# Reading a minibinder's interface with a lipase chaperone

The surface this binder covered on the lipase chaperone from Endozoicomonas montiporae was mostly helical, with aromatic and aliphatic side chains set among arginines and glutamines. The binder was a 65-residue miniprotein with three helices.

Target sequence: MFSDRLRLFFYCYSQGYGAGSEGAVPKRVQAIRQQPQSSQYNLLAAEFGDDVAERMTRTWDQQALWQQRVQAFVVDKERILADQSLNGVQQAAQIAELRKSRFSSQEQKRFRVFLENPNLIVIK

Starting binder: QNFPKMNYQQLLQMYVDFAFYLGPDPISEEEIEQAKEQLERVAKENGKSDSQIRKLLRNFETLVN

The predicted pose of the binder on its target:
């Protein structure tokens, strides 16, 4: 049995498959993602309904906030690594403390994915 | 039929979107397995190798667990 929310996600991403795909119809979701945040809900809702619009805009907002937190950590990690007053053991300890202070244990699992894949979409 | 192809980075982004899309709600083991089957199917349709698919699915599992 296929869950309704799985069906809705793939419905959203599958919309716009067409024989003449020059118009970027399979990329409609990404085109809406590039619009101002104030417009994204209404554009998604008009195309896919309110449930998809709420879930997708929440998804994109959460990803943007997450990316900002990861980027801030990377900046501070690089400062620690560049600090010539610290040896490697001291640097590793400070980076570990930084990671633990900013991310829950569940978030630290997620964190590895974004560190290994820095090209994941950044909102605007 | 010819479908638009997603490169590896685009597939990874779709997998990440899906993990965040599911994340506010509790997700059952059955739903995770169903999601992985669909994600695997999409990656295969986009011509990705078995090793690429395993990496994509591992990232998805990490995000939802």
């Amino acid at each position: 049995m296929f869950s309704d929310r799985l069906r809705l996600f793939f419905y959203c991403y599958s919309q716009g498959y067409g024989a003449g795909s020059e118009g970027a119809v399979p990329k409609r979701v990404q085109a809406i993602r590039q619009q101002p945040q104030s417009s994204q809900y209404n554009l998604l809702a008009a195309e896919f309904g309110d449930d998809v619009a709420e879930r997708m805009t929440r998804t994109w907002d959460q990803q943007a906030l997450w990316q900002q937190r990861v980027q801030a950590f990377v900046v501070d990690k690089e400062r620690i690594l560049a600090d010539q007053s610290l040896n490697g053991v001291q640097q590793a300890a400070q980076i570990a403390e930084l990671r633990k202070s900013r991310f829950s244990s569940q978030e630290q699992k997620r964190f590895r994915v974004f560190l290994e894949n820095p090209n994941l979409i950044v909102i605007k | 039929q010819n479908f638009p192809k997603m490169n590896y980075q685009q597939l990874l982004q779709m997998y990440v979107d899906f993990a965040f899309y599911l994340g506010p709600d509790p997700i059952s083991e059955e739903e995770i397995e169903q999601a992985k089957e669909q994600l695997e199917r999409v990656a295969k349709e986009n011509g990705k190798s078995d090793s690429q698919i395993r990496k994509l699915l591992r990232n998805f599992e990490t995000l939802v667990n």

All structures and outcomes here were computed from structural predictions, and none was measured.

## 1. P24Q

Binder Pro24, in the first helix, rested against target Arg58. With P24Q in place, the binder was predicted to outperform the starting design, and this mutant became the working design.

Gln24 stayed against Arg58 and hydrogen bonded to it, to Thr59 and to the backbone of Arg55. An amide probably suited this polar patch because it can donate and accept hydrogen bonds, which proline's side chain cannot.

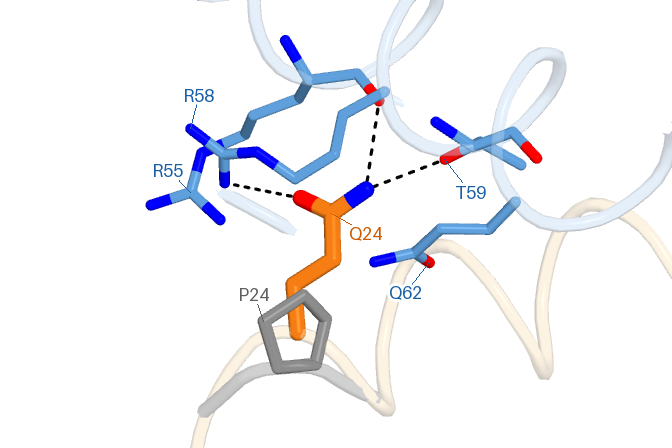
P24Q beside target Arg55, Arg58, Thr59 and Gln62, with the old side chain gray, the new one orange and target residues blue. Dashes in these pictures mark polar contacts in a single prediction; the text goes by what most predictions agree on, which may be fewer bonds.

## 2. V16Q

Val16, also in the binder's first helix, sat against target Phe114 and Leu120. After V16Q, the binder was expected to bind far more loosely, so valine stayed.

Gln16 still reached both residues and added target Gln63. The likely cost was placing an amide against hydrophobic groups that could not replace its hydrogen bonds to water.

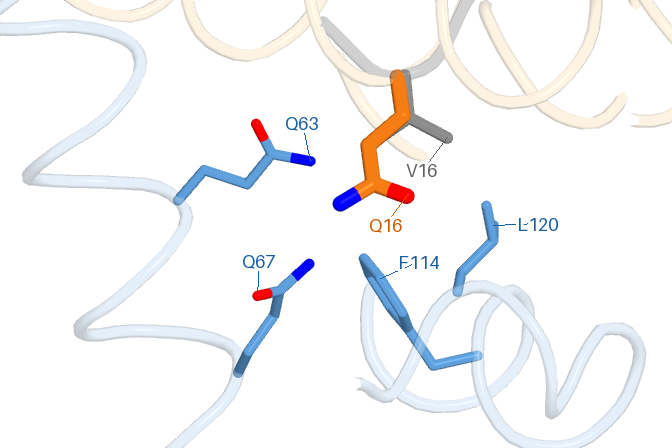
V16Q with target Gln63, Gln67, Phe114 and Leu120.

## 3. L39M

In the binder's second helix, Leu39 leaned on target Phe10. The L39M mutant was predicted to bind on par with the working design and was not kept.

Met39 met the same ring, while binder Met14 gained contact with Phe10 and binder Met6 with target Lys27. One flexible hydrophobic side chain apparently stood in for another of similar size.

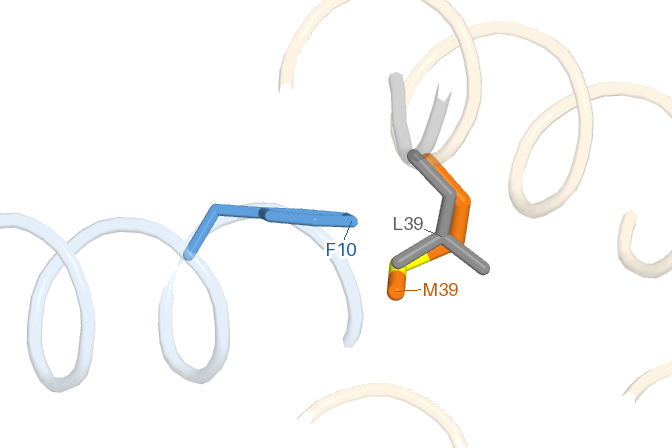
L39M beside target Phe10.

## 4. L63K

Leu63, in the binder's third helix, lay against target Arg110 and Val113. The model rated L63K highly detrimental to binding, and it was dropped.

The mutant could not be placed on the target with confidence, so its contacts were unknown. Plausibly, lysine gave up hydrophobic packing while bringing a positive charge close to Arg110.

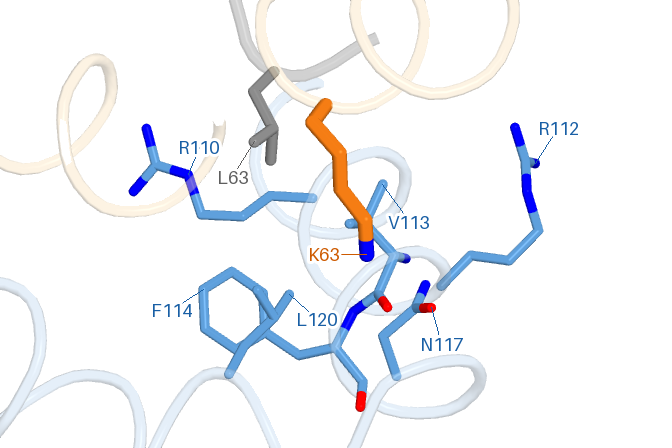
L63K laid onto the earlier design's pose, with target Arg110, Val113, Phe114 and their neighbors.

## 5. Q10E, D25E and Q38M

In the binder, Gln10 of the first helix had no consistent partner, loop residue Asp25 formed salt bridges with target Arg5 and Arg55, and Gln38 of the second helix touched target Phe10. The prediction flagged a possible affinity gain for the trio, and all were carried forward.

Glu10 still lacked a steady partner. Glu25 preserved the salt bridges and also lay along Arg5, while Met38 spread across target Phe2, Leu6 and Phe10. Longer reach or extra hydrophobic contact may have helped, but the changes were not tested separately.

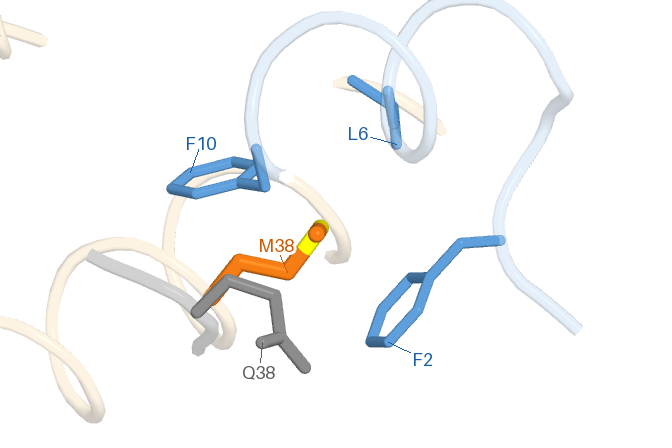
Q38M with target Phe2, Leu6 and Phe10.

## 6. Q1E, E25L and E31Y

The binder's N-terminal Gln1 had no steady contact. Its Glu25 paired with target Arg5 and Arg55, and Glu31, in the second helix, paired with Arg5 and hydrogen bonded to target Ser3. Were these changes adopted, the model suggested, the target would be held much more weakly. They were discarded.

Glu1 found no regular partner, Leu25 retained only packing with Arg55, and Tyr31 touched target Phe2. The salt bridges vanished, as did binder Leu22's backbone hydrogen bond to Arg5. Removing the acids around that arginine was the likeliest cause, though no single change could be blamed.

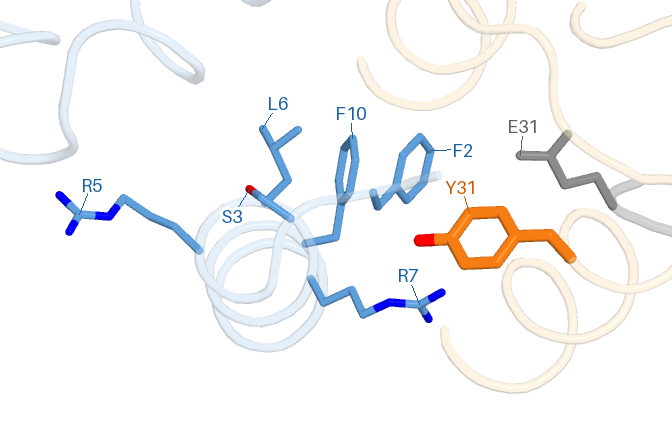
E31Y with target Phe2, Ser3, Arg5, Leu6, Arg7 and Phe10.

## 7. F18I

Binder Phe18, in the first helix, nestled among target Leu6, Phe9 and Phe10. With F18I in place, the binder was computed to outperform the working design, and the mutant took over that role.

Ile18 kept the same partners. Binder Gln1, Glu31 and Gln34 gained contacts with target Ser14, Leu6 and the Ser3 backbone, respectively, while binder Met38 lost Leu6 and Val42 lost Phe10. The smaller side chain may have let the surfaces settle together more comfortably.

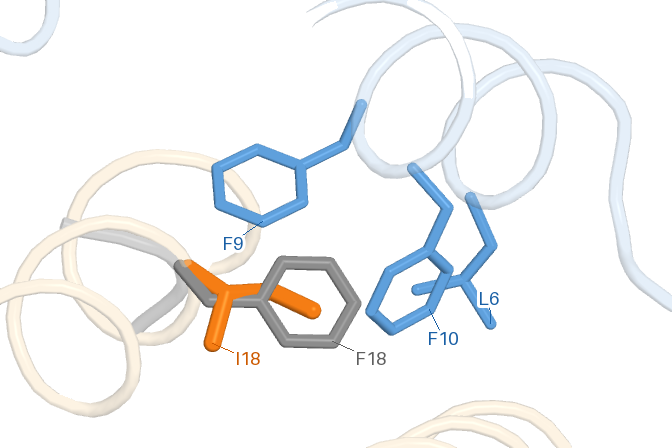
F18I among target Leu6, Phe9 and Phe10.

## 8. M38K

Binder Met38 now touched target Phe2 and Phe10. After M38K, predicted binding was about as before, and methionine was retained.

Lys38 contacted both rings. Its hydrocarbon stem could presumably do the packing while its charged tip stayed in water, suggesting a partly exposed position.

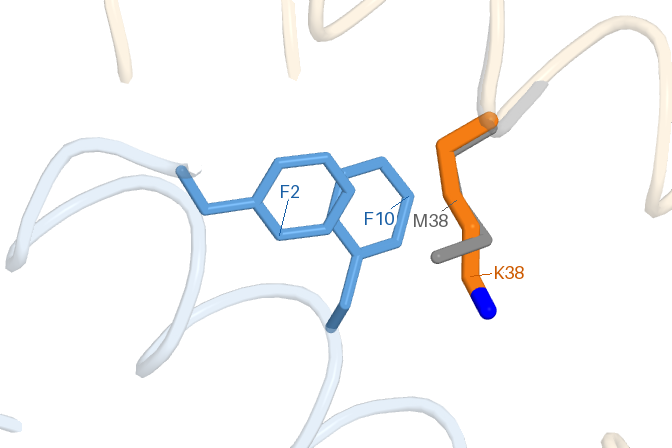
M38K with target Phe2 and Phe10.

## 9. A35R

Ala35, in the binder's second helix, only grazed target Leu6 and Phe10. The A35R mutant was expected to show much weaker binding than the working design and was set aside.

Arg35 made no lasting contact, and the binder moved on the target, its Phe3 losing target Phe10 and Tyr13. Alanine's light contact probably reflected a tight space, with no room for a long, charged side chain.

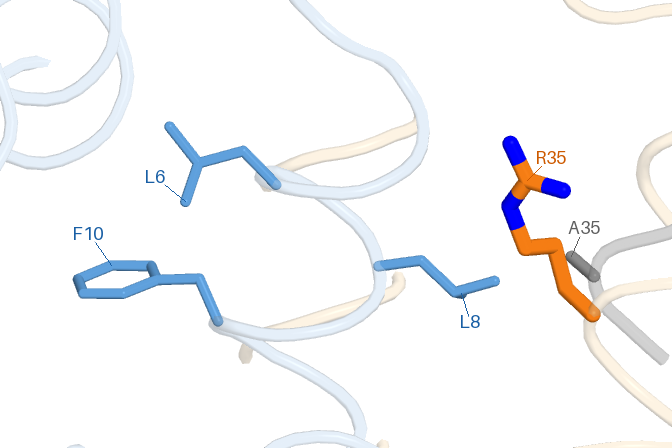
A35R with target Leu6, Leu8 and Phe10.

## 10. L63W

Binder Leu63, still against target Arg110 and Val113, was next replaced with tryptophan. Relative to the working design, L63W was predicted to be very detrimental to binding, so leucine remained.

Trp63 kept those partners, added target Trp66 and Phe114, and hydrogen bonded through its backbone to Arg110. However, binder Val16 lost Phe114 and binder Phe20 lost Arg110. The large ring seemingly gained contacts at its neighbors' expense. Together with the lysine result, this pointed to a site suited to moderate size and no charge.

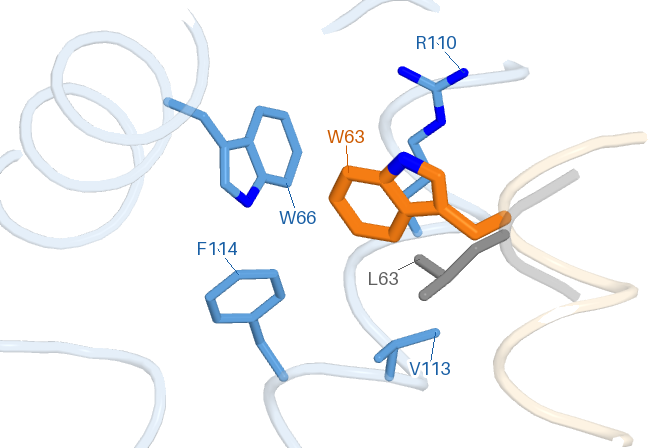
L63W with target Trp66, Arg110, Val113 and Phe114.

## 11. Y21H

Tyr21, in the binder's first helix, lay among target Arg5, Phe9, Arg55 and Met56 and hydrogen bonded to the Arg5 backbone. The calculation flagged Y21H for a possible large affinity loss, and it went no further.

His21 lost the hydrogen bond and Met56, and binder Glu25 lost its salt bridge to Arg55. Histidine was probably too short to fill the site and reach the backbone as tyrosine's hydroxyl could.

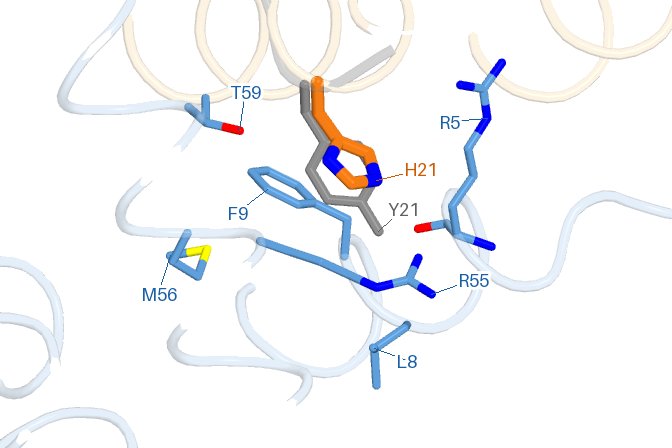
Y21H with target Arg5, Leu8, Phe9, Arg55, Met56 and Thr59.

## 12. Q1E, E10Q and V16Y

By now, binder Gln1 touched target Phe10 and Ser14, binder Glu10 formed a salt bridge with target Lys27, and binder Val16 remained against target Phe114 and Leu120. With these changes adopted, the target was expected to be held more weakly, so none was kept.

Glu1 merely brushed Ser14, and Gln10 lost the salt bridge. Tyr16 met target Gln63 and Leu120 but not Phe114, which binder Phe20 also lost. Either the missing charge pair or crowding at position 16 could have contributed.

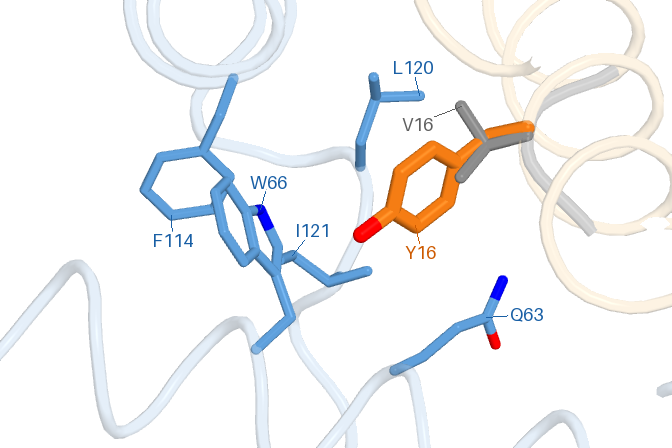
V16Y with target Gln63, Trp66, Phe114, Leu120 and Ile121.

## 13. E31P

Binder Glu31 hydrogen bonded to target Ser3, touched Leu6 and formed a salt bridge with Arg5. With E31P in place, the binder was modelled as greatly underperforming the working design, which stood unchanged.

Pro31 touched only target Phe10, and the binder sat differently, with its Gln1 and Phe3 losing contacts. Proline removed the carboxylate and, lacking a backbone NH, may also have disturbed the second helix. As with the tyrosine here, the link to Arg5 was gone.

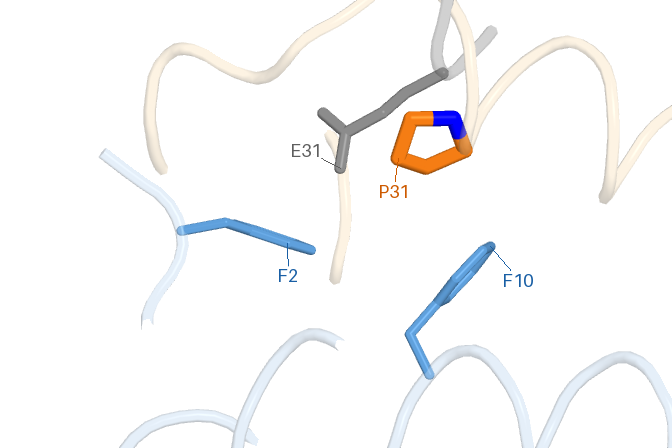
E31P with target Phe2 and Phe10, the old binder laid onto the new pose.

## 14. P4Q, V16N and Q34W

Pro4, in the binder's opening loop, touched target Lys27, and binder Val16 met target Phe114 and Leu120. Gln34, in the second helix, hydrogen bonded to the backbone of target Met1 and Ser3 and contacted Phe2 and Leu6. After these changes, the binder was predicted to bind far more loosely, and all were left behind.

The binder changed position. Gln4 only skimmed target Gln15, Asn16 kept just Leu120, and Trp34 had no stable partner. Another amide at position 16 echoed V16Q, but the lost backbone hydrogen bonds could have mattered as much.

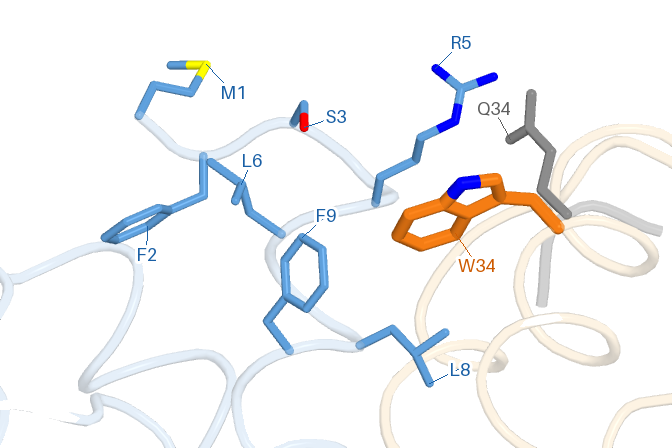
Q34W with target Met1, Phe2, Ser3, Leu6 and nearby residues.

## 15. L39F

Binder Leu39 still rested on target Phe10. The L39F mutant was computed to bind much more weakly than the working design and was not adopted.

Phe39 hardly reached that ring, and binder Met14 lost contact with it too. Since methionine had been tolerated, the likely problem was shape: a rigid aromatic ring could not fit as an aliphatic chain did.

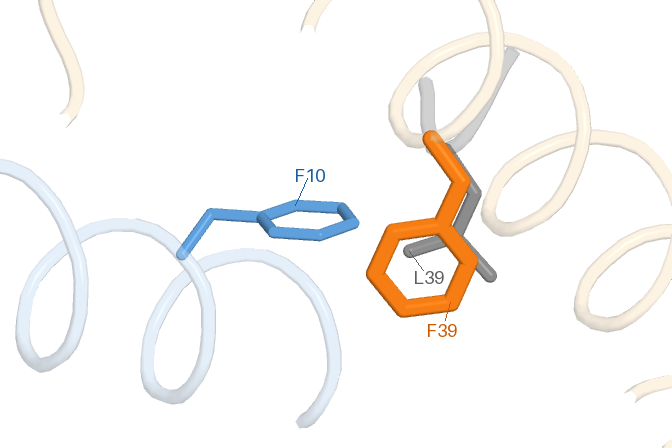
L39F beside target Phe10.

## 16. M6Y, M38T and N65Q

The binder's loop residues Met6 and Asn65 lightly touched target Lys27 and Lys109, respectively, while its Met38 lay against target Phe2 and Phe10. Together, the changes were predicted to benefit binding, and they entered the working design.

Tyr6 settled against Lys27 and hydrogen bonded to the backbone of target Tyr13. Gln65 hydrogen bonded to Lys109, and Thr38 kept only Phe10. The new bonds near the binder's ends may have explained the gain, though no change was isolated.

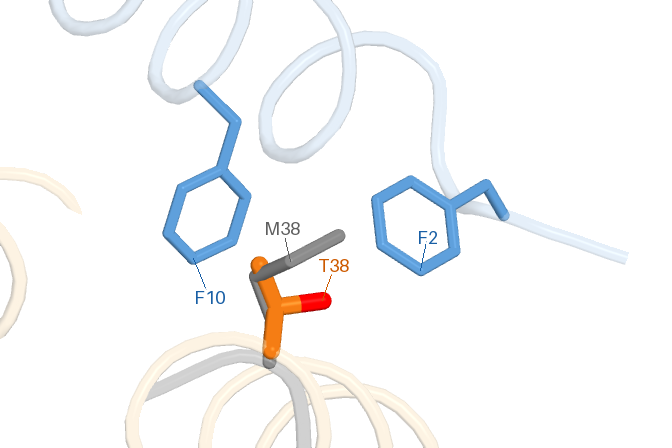
M38T with target Phe2 and Phe10.

## What this target wants from a binder

Mutant 16 was the best design overall, with a confidently modelled interface and far better predicted binding than the start. It carried M6Y, Q10E, F18I, P24Q, D25E, Q38T and N65Q.

Final binder: QNFPKYNYQELLQMYVDIAFYLGQEPISEEEIEQAKETLERVAKENGKSDSQIRKLLRNFETLVQ

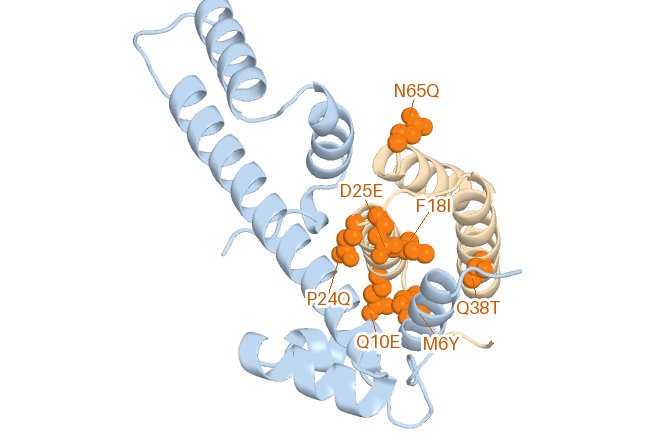
The final complex, with the target pale blue, the binder pale orange and side chains that differ from the start as orange spheres.

The predictions favored modestly sized hydrophobic side chains on the target's nonpolar patches. That meant binder Ile18, Ala35 and leucine or methionine at 39 around target Leu6, Phe9 and Phe10, with binder Val16 and Leu63 against the patch formed by target Val113, Phe114 and Leu120. Binder Phe20 also contacted that patch but was never varied, while position 38 appeared permissive.

Around target Arg5, Arg55 and Arg58, the predictions favored tyrosine at binder position 21, a hydrogen-bonding glutamine at 24 and acids at 25 and 31. Support for the acids was less direct, as it was for binder Tyr6, Glu10, Gln34 and Gln65.

The changes to avoid, by these predictions, were polar side chains at binder positions 16 and 63, bulky ones at 35, 39 and 63, a shorter ring at 21, and proline at 31.